# Fitting a minibinder to the aromatic and acidic surface of a DUF1284 protein

How does a small helical protein cover a cluster of aromatic rings with acidic side chains right beside them? Rings generally favor close, greasy packing, while carboxylates need water or a polar partner. This site, on a DUF1284 domain-containing protein from Alphaproteobacteria, presents that problem to a 76-residue minibinder. Every structure and binding outcome here is computed, not measured.

Target sequence: MPVRLRGHHFLCILTYRGYGYTPAFVANMTGIVADIGRGRPIELIEGPDAICGGLSEEDRRACNHDCGQADTRELDRLAVEEVGGLLGTDFSGLIEIDADKVARMRAAFAGRAIRSACRRCPWSEFCTEIAAEGFARTKLFPPDA

Starting binder: NKKKKLKKIKKYLKKLRKYKNDPEGRKDFMDYHFEMQRFLFRNDPDEEVIELVQYLFAAILSDDDEKFDKYFSLLQ

Co-folded model of the target and the binder:
């Protein structure tokens, strides 16, 4: 079965180091990233995705996290536009994210060419610092130990 | 300095617990959470501390005082 991802989460997987809200969220995100790294196909979707599912409805309320908001969907649209332009895809059908695509996305991420969706992300400063460190200790196709 | 880092992490967690249940503080709850996460990131504690903080935050979200006290005692 494909991994179901929303648009702006294509950026989050580039910098994921195992930080997150709760053990359940981290376990879920780590599993998703591992599946992508093993070549599992990805289906672009609108709205809450596999990563969003790492927080229960109760935890989402407590964290003030609303995956269905129009503002979040706009971030998805921006990410799809920018990543799609970079990779030469309209995201129709199933997509595979391999080490070459990740390296290309990371280069563009570090140069800020695909980060319009990060502007309102509370993790944005972390991701900038991770990119400045050359994506060290990330979980998806780690560039080095 | 590990001792000072742990003291500050404990302080963040106690403050988050207070703010989660305070109507006046509820607005600032997630701001404090991300402030704590920035502190963790910049101070790079070992993986056991990072994991315990995740368990402690989950206990705060669920209002589980017994789990909070259990995991809080393990921060060393």
């Amino acid at each position: 079965m494909p991994v179901r991802l929303r648009g702006h989460h294509f950026l989050c997987i580039l910098t994921y180091r195992g930080y997150g809200y709760t053990p359940a969220f981290v376990a879920n995100m780590t599993g998703i990233v591992a599946d992508i790294g093993r070549g599992r196909p990805i289906e672009l979707i609108e709205g809450p995705d596999a990563i969003c599912g790492g927080l229960s409805e109760e935890d989402r309320r407590a964290c003030n996290h609303d995956c269905g908001q129009a503002d979040t969907r706009e971030l998805d649209r921006l990410a799809v536009e920018e990543v799609g332009g970079l990779l030469g895809t309209d995201f129709s059908g199933l997509i595979e994210i391999d080490a070459d695509k990740v390296a290309r996305m990371r280069a563009a991420f570090a140069g800020r060419a695909i980060r319009s969706a990060c502007r309102r992300c509370p993790w944005s400063e972390f991701c900038t610092e991770i990119a400045a460190e050359g994506f060290a200790r990330t979980k998806l196709f780690p560039p080095d130990a | 300095n590990k001792k000072k880092k742990l003291k500050k992490i404990k302080k963040y967690l106690k403050k988050l617990r207070k703010y989660k249940n305070d109507p006046e503080g509820r607005k600032d709850f997630m701001d404090y959470h991300f402030e704590m996460q920035r502190f963790l990131f910049r101070n790079d504690p070992d993986e056991e501390v990072i994991e315990l903080v995740q368990y402690l935050f989950a206990a705060i979200l669920s209002d589980d005082d017994e789990k909070f006290d259990k995991y809080f005692s393990l921060l060393q």

The binder's helix 2 lies against the target's Tyr19, Tyr21, Trp123 and Phe126, reaching Glu125 and Glu129. Its helix 3 meets the target's Gly18 to Pro23 stretch, along with Asp59 and Cys63. Each step mutates the binder and compares the variant with the running best, initially the starting design.

## Step 1: phenylalanine 34 to tryptophan, arginine 42 to phenylalanine, phenylalanine 57 to tyrosine, alanine 58 to lysine

Q: Could you tell me whether these mutations are likely to hurt the interaction?

A: Yes, predicted binding suffers badly, and no reliable bound arrangement emerges. In the starting design, Phe34 fits against the target's Tyr21, Pro122 and Trp123, Phe57 against Tyr21 and Cys63, and Ala58 against Thr22. Larger side chains may crowd these spots, and phenylalanine cannot replace Arg42's salt bridges to the target's Glu125 and Glu129.

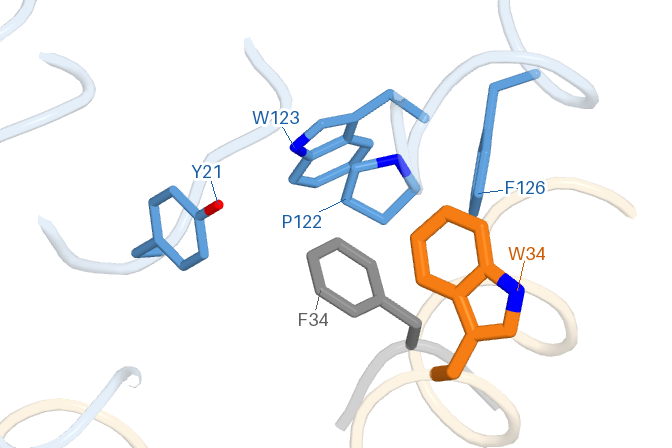
Phenylalanine 34 to tryptophan, overlaid on the earlier pose near the target's Tyr21, Pro122 and Trp123, with the old side chain gray, the new orange and target residues blue. Only one of the repeated predictions is pictured each time, with dashes for its possible hydrogen bonds; some don't hold up in repeat predictions, and the text doesn't count them.

## Step 2: phenylalanine 29 to valine, phenylalanine 57 to methionine

Q: Good idea or bad idea for binding?

A: Bad idea; predicted binding drops steeply and the placement becomes uncertain. Phe29 only grazes the target's Ala62, so the likelier cause is losing Phe57's flat ring against the target's Tyr21 and Cys63.

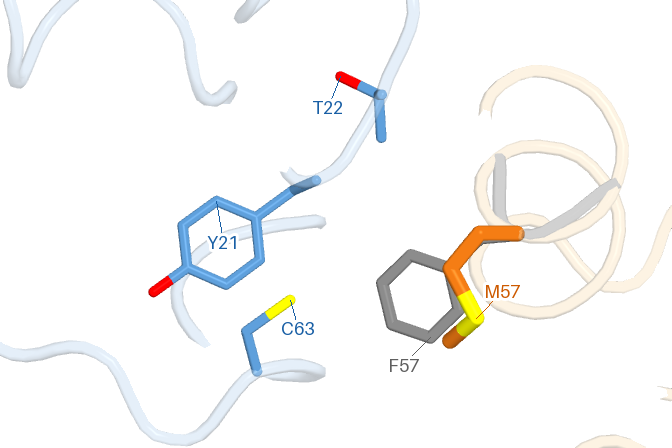
Phenylalanine 57 to methionine, overlaid on the earlier pose beside the target's Tyr21 and Cys63.

## Step 3: arginine 26 to glycine, glutamine 37 to methionine

Q: If we make these mutations, do we lose affinity?

A: No, predicted affinity is about the same. Binder position 26 has no lasting target contact in either form. Gln37 rests on the target's Trp123 and Phe126, whereas methionine just brushes Phe126, and the binder's Phe41 loses touch with Glu129 and Ile130. The starting design remains the running best.

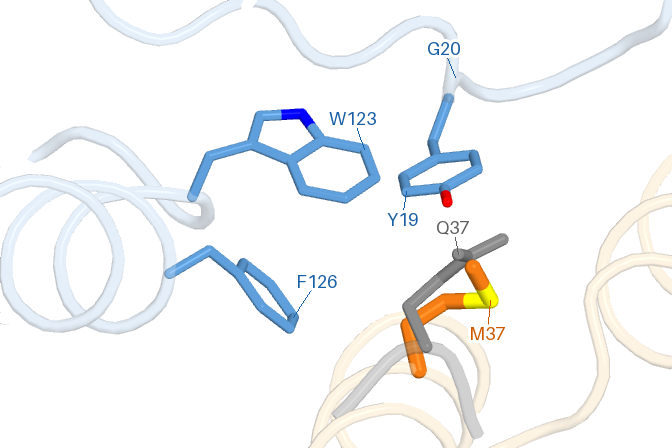
Glutamine 37 to methionine among the target's Tyr19, Trp123 and Phe126.

## Step 4: alanine 58 to leucine, leucine 61 to lysine

Q: Is this variant a stronger binder?

A: No, it is predicted to be much weaker, with no dependable docking position. Leucine may be too bulky where Ala58 meets the target's Thr22. Lysine might seem suited to the target's Asp59, but it replaces a leucine that also covers the nonpolar Cys63.

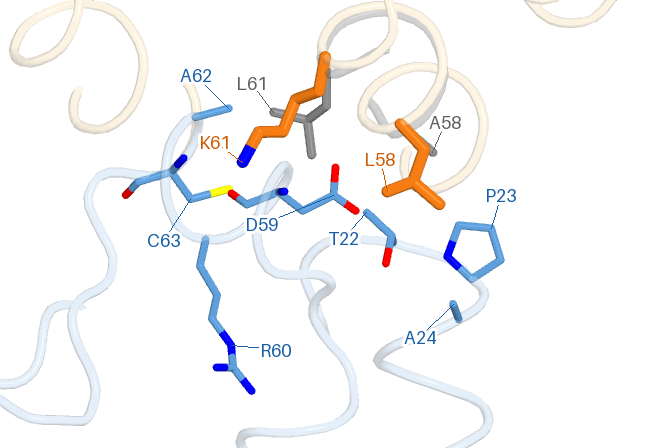
Leucine 61 to lysine and alanine 58 to leucine, overlaid on the earlier pose near the target's Thr22, Asp59 and Cys63.

## Step 5: glutamine 37 to methionine

Q: How does this mutation alone compare with the running best?

A: It probably underperforms by a wide margin, and its placement is unresolved. Gln37's packing against the target's Trp123 and Phe126 does not explain why the same mutation is tolerated in step 3. Its effect seems to depend on the rest of the binder.

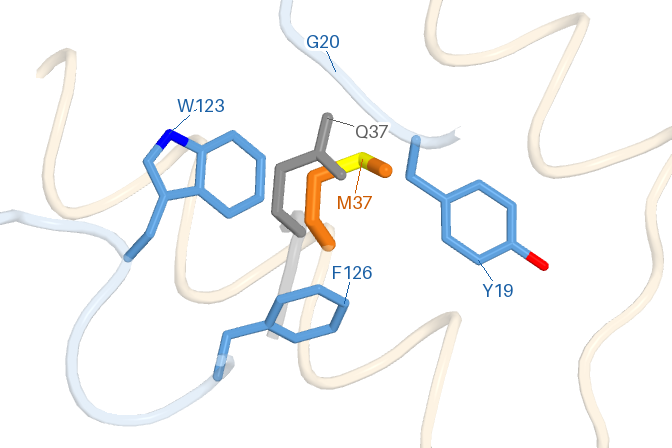
Glutamine 37 to methionine, with the target's Tyr19, Gly20, Trp123 and Phe126.

## Step 6: phenylalanine 34 to tyrosine, phenylalanine 41 to valine, arginine 42 to leucine, phenylalanine 57 to alanine

Q: Would you expect this set to hurt the interaction?

A: Yes, it likely hurts a great deal, leaving no trustworthy complex. Valine shortens the side chain that covers the target's Tyr19, Phe126 and Ile130, and alanine removes a ring from beside Tyr21. Arg42's charge also goes, and position 34 gains a hydroxyl. Any of these could contribute.

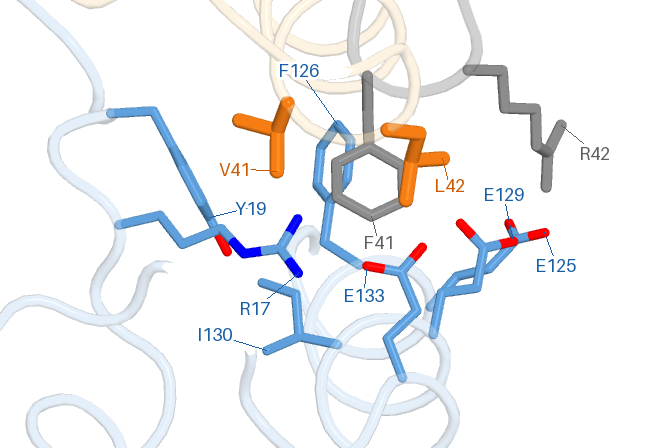
Phenylalanine 41 to valine and arginine 42 to leucine near the target's Tyr19, Phe126, Glu129 and Ile130.

## Step 7: methionine 30 to tryptophan, aspartate 44 to tyrosine

Q: Is this pair a good or bad idea?

A: Bad idea; computed binding falls sharply, without a settled bound position. Flexible Met30 nestles against the target's Tyr21 and Cys63, where a rigid tryptophan may not fit. Asp44, in a binder loop, makes no consistent target contact at this stage.

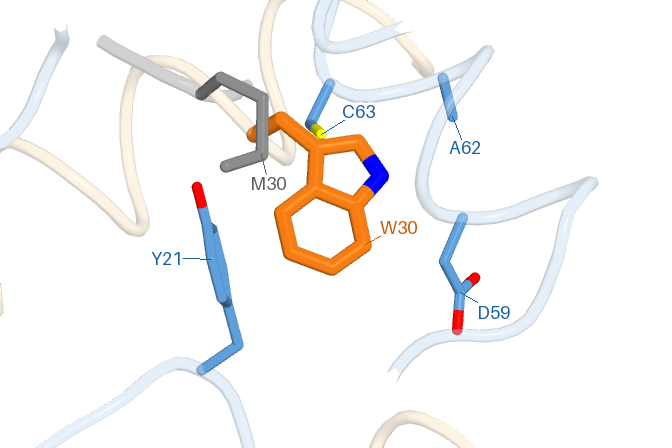
Methionine 30 to tryptophan beside the target's Tyr21 and Cys63.

## Step 8: arginine 26 to asparagine, glutamine 54 to histidine

Q: Do these mutations cost us affinity?

A: No, we gain a lot of predicted affinity, and this variant becomes the running best. Gln54 hydrogen-bonds to the backbone of the target's Gly18. His54 bonds to Gly20's backbone instead, keeps the packing against Thr22 and Pro23, and reaches the target's Val26. The binder's Gln37 now bonds to Gly20 too, while its Phe41 trades Tyr19 for Arg17 and Glu133.

Histidine offers a flat face and a polar edge, which plausibly suits this loop. The binder's Asn26 stays off the interface, though an indirect contribution cannot be excluded.

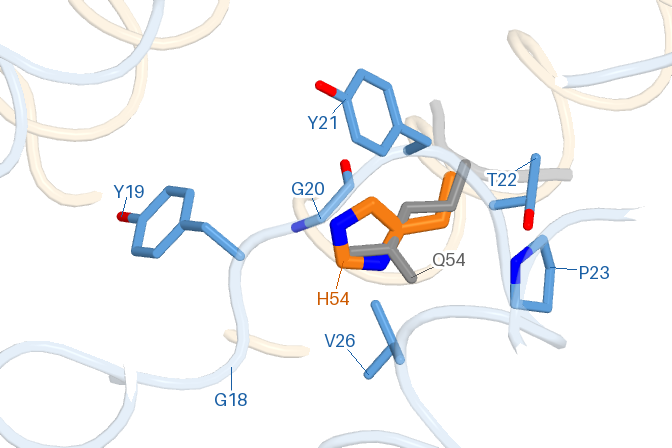
Glutamine 54 to histidine against the target's Gly18, Gly20, Thr22, Pro23 and Val26.

## Step 9: glutamine 37 to glycine

Q: Does glycine here make a stronger binder?

A: No, the prediction is far weaker, with no clear binding arrangement. Glycine has no side chain to bond with the target's Gly20 or cover Trp123 and Phe126, and it may also loosen helix 2.

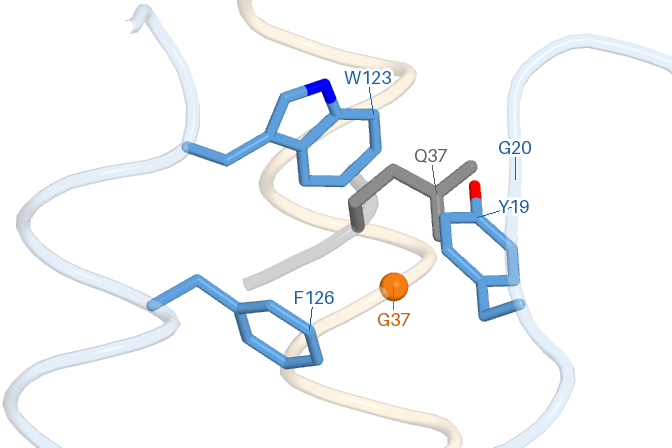
Glutamine 37 to glycine near the target's Gly20, Trp123 and Phe126.

## Step 10: arginine 42 to glutamate

Q: How does this charge reversal fare against the running best?

A: It probably falls far short, and the binder cannot be placed with confidence. Arg42 forms a salt bridge with the target's Glu129. Glutamate puts like charges together, so repulsion is a natural explanation.

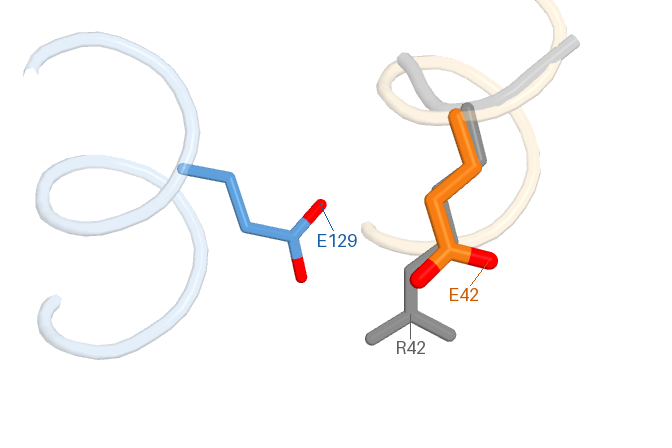
Arginine 42 to glutamate, overlaid on the earlier pose opposite the target's Glu129.

## Step 11: phenylalanine 34 to lysine

Q: Could you say whether lysine is likely to hurt the interaction?

A: Yes, it likely hurts considerably. Lysine still lies along the target's Pro122 and Trp123 but misses Tyr21, as does the binder's Met30. New contacts from the binder's Leu40 and Phe41 to Tyr19 apparently cannot compensate. A charged, flexible chain seems a poor substitute for a ring among rings.

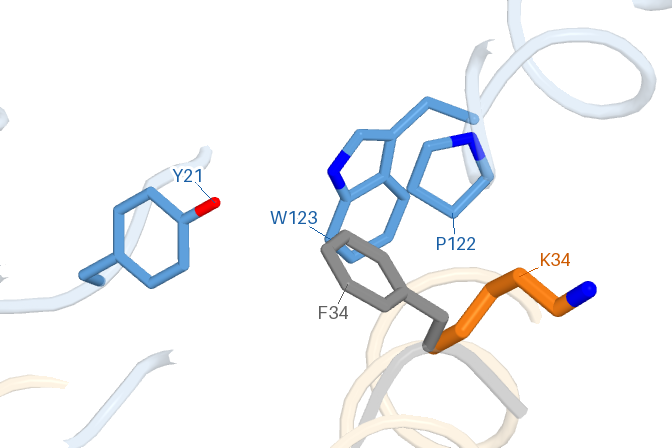
Phenylalanine 34 to lysine beside the target's Tyr21, Pro122 and Trp123.

## Step 12: phenylalanine 41 to leucine

Q: Leucine here: good idea or bad idea?

A: Good idea; predicted affinity rises, and the mutation is carried forward. Leucine keeps the target's Arg17, Phe126 and Ile130, gives up Glu129 and Glu133, and picks up Tyr19, which the binder's Leu40 now touches too. The smaller side chain may fit the greasy patch without pressing on its acidic rim.

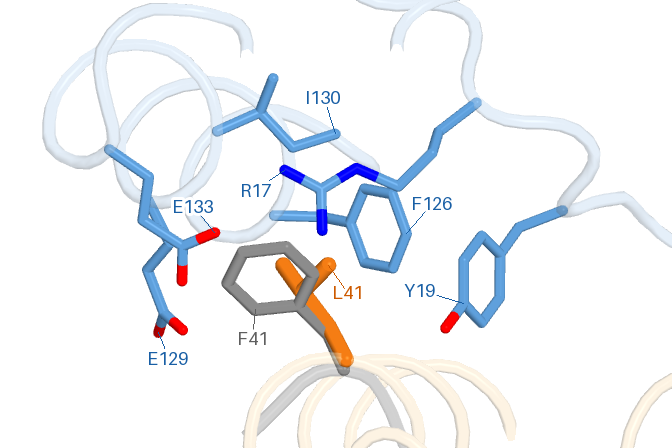
Phenylalanine 41 to leucine among the target's Arg17, Tyr19, Phe126 and Ile130.

## Step 13: histidine 54 to threonine, tyrosine 55 to methionine

Q: If we make this pair, do we lose affinity?

A: Yes, predicted affinity falls. Threonine retains the target's Thr22 and Pro23 but loses Val26 and the hydrogen bond to Gly20, and Gln37's bond to Gly20 also disappears. Met55 meets the target's Pro23 as tyrosine does, making position 54 the likelier cause.

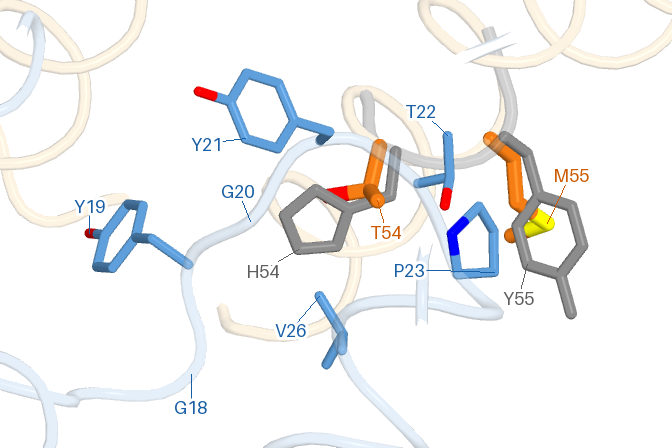
Histidine 54 to threonine and tyrosine 55 to methionine along the target's Gly20, Thr22, Pro23 and Val26.

## Step 14: phenylalanine 34 to histidine, glutamine 37 to methionine, proline 45 to valine, isoleucine 50 to valine

Q: Is this variant a stronger binder?

A: Yes, it is predicted to be stronger, and all four mutations join the running best. His34 preserves a ring against the target's Tyr21, Pro122 and Trp123. Met37 gives up the Gly20 hydrogen bond but adds Tyr19 to its packing against Trp123 and Phe126. Val50 still touches Tyr19, and Val45 sits off the interface.

The binder's His33 also gains the target's Trp123, and His54 settles against Tyr19 and Gly20. Fuller coverage of the aromatic cluster may explain the gain, but no single mutation can claim it.

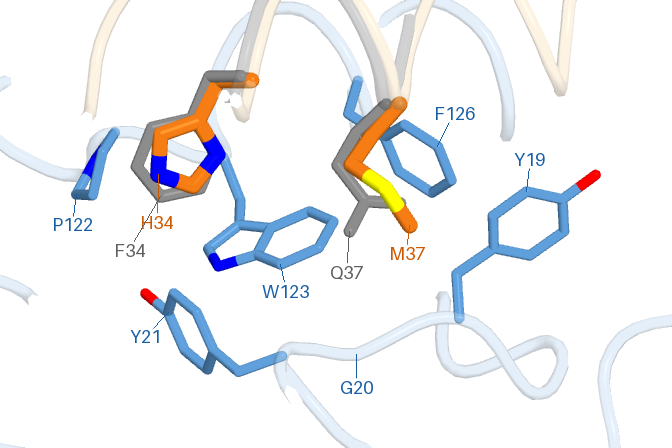
Glutamine 37 to methionine and phenylalanine 34 to histidine among the target's Tyr19, Tyr21, Trp123 and Phe126.

## Step 15: arginine 38 to alanine, leucine 41 to phenylalanine

Q: How does this pair measure up to the running best?

A: It probably does far worse. Alanine loses Arg38's salt bridge to the target's Glu125 and its packing against Phe126. Phe41 touches more of the target than leucine, including Glu129, but His34 slips off Tyr21 and Met37 off Phe126. Step 12 suggests that the restored phenylalanine shares the blame.

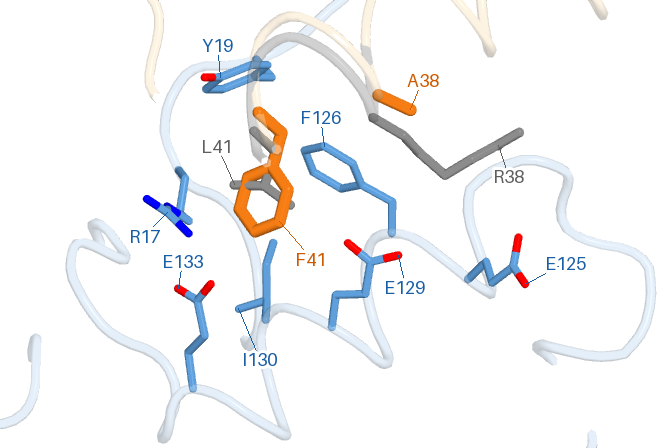
Leucine 41 to phenylalanine and arginine 38 to alanine near the target's Glu125, Phe126 and Glu129.

## Step 16: arginine 42 to methionine, leucine 61 to valine

Q: May I ask whether these mutations are likely to hurt?

A: Yes, they likely weaken the interaction. Met42 touches the target's Glu129 without a salt bridge, and the binder's Arg38 takes up that pairing while leaving Phe126. Val61 keeps the target's Asp59 but trades Cys63 for Ala62. Lost charge or shortened reach could be responsible.

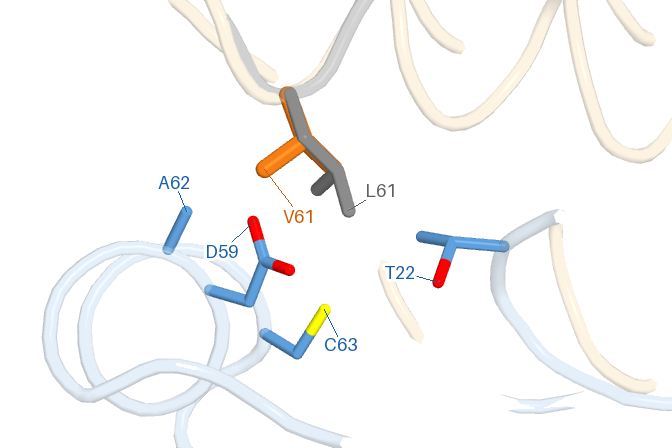
Leucine 61 to valine beside the target's Asp59, Ala62 and Cys63.

## Step 17: phenylalanine 29 to methionine, tyrosine 55 to histidine

Q: Good idea or bad idea?

A: Neither, really; predicted binding holds steady, and the running best stays. Position 29 still skims the target's Ala62 and position 55 still meets Pro23, though Leu61 loses Asp59. Both mutated positions appear tolerant.

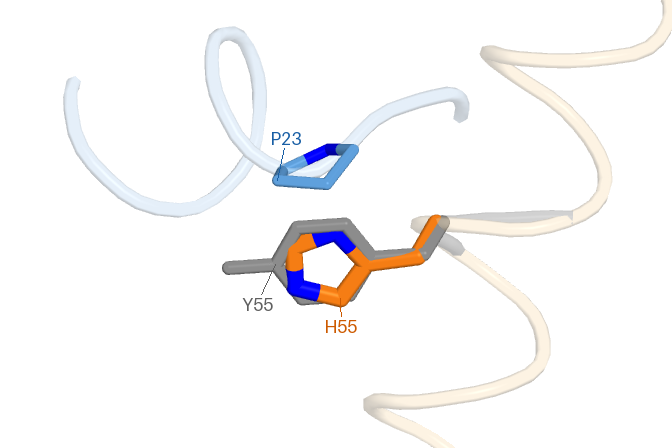
Tyrosine 55 to histidine against the target's Pro23.

## Step 18: methionine 37 to phenylalanine, arginine 38 to methionine, leucine 41 to tyrosine, phenylalanine 57 to leucine

Q: With these mutations, do we lose affinity?

A: Yes, predicted affinity falls steeply. Phe37 loses the target's Phe126, Met38 cannot form a salt bridge with Glu125, and Leu57 loses Cys63. The binder's His34 also leaves Tyr21. New hydrogen bonds, including one from Tyr41 to the target's Glu133, seem unable to repay the lost packing and charge.

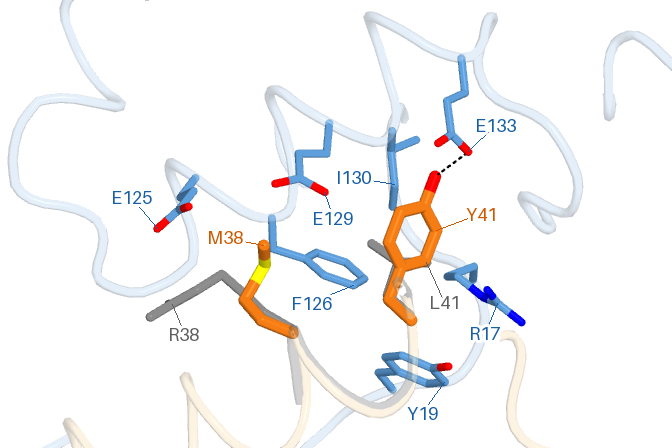
Leucine 41 to tyrosine and arginine 38 to methionine near the target's Glu125, Phe126 and Glu133.

## The final design

The overall best comes from step 14, combining the mutations of steps 8, 12 and 14. It is predicted to bind far better than the starting design, with a confidently modelled interface that also pairs the binder's Asp44 with the target's Arg137.

Final binder: NKKKKLKKIKKYLKKLRKYKNDPEGNKDFMDYHHEMMRFLLRNDVDEEVVELVHYLFAAILSDDDEKFDKYFSLLQ

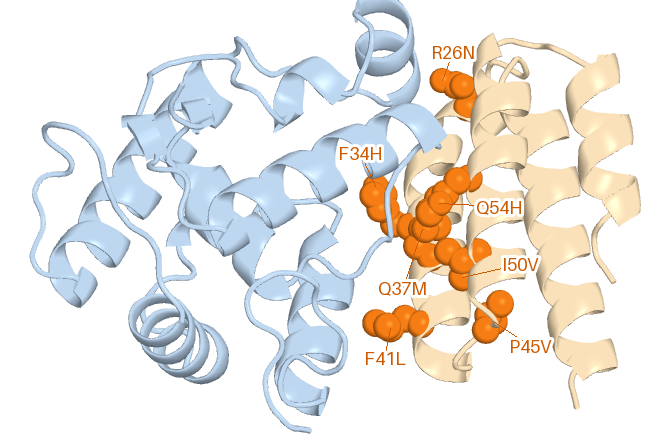
The final complex, with the target pale blue, the binder pale orange and side chains that differ from the start as orange spheres.

## What this target wants

The predictions favor moderately sized side chains over the target's aromatic cluster: a compact ring at binder position 34, leucine at 41, and methionine at 37, though only alongside suitable partner mutations. They favor histidine at 54 to combine packing with a hydrogen bond to the target's Gly20, and arginines at 38 and 42 to face Glu125 and Glu129.

The binder's Met30, Phe57, Ala58 and Leu61 look worth keeping around the target's Tyr21, Thr22 and Cys63, although each is only tested in combination. Positions 29 and 55 allow more freedom. The clearest things to avoid, by prediction, are lysine at 34, glycine at 37, a negative charge at 42 and a bulky ring in place of leucine at 41.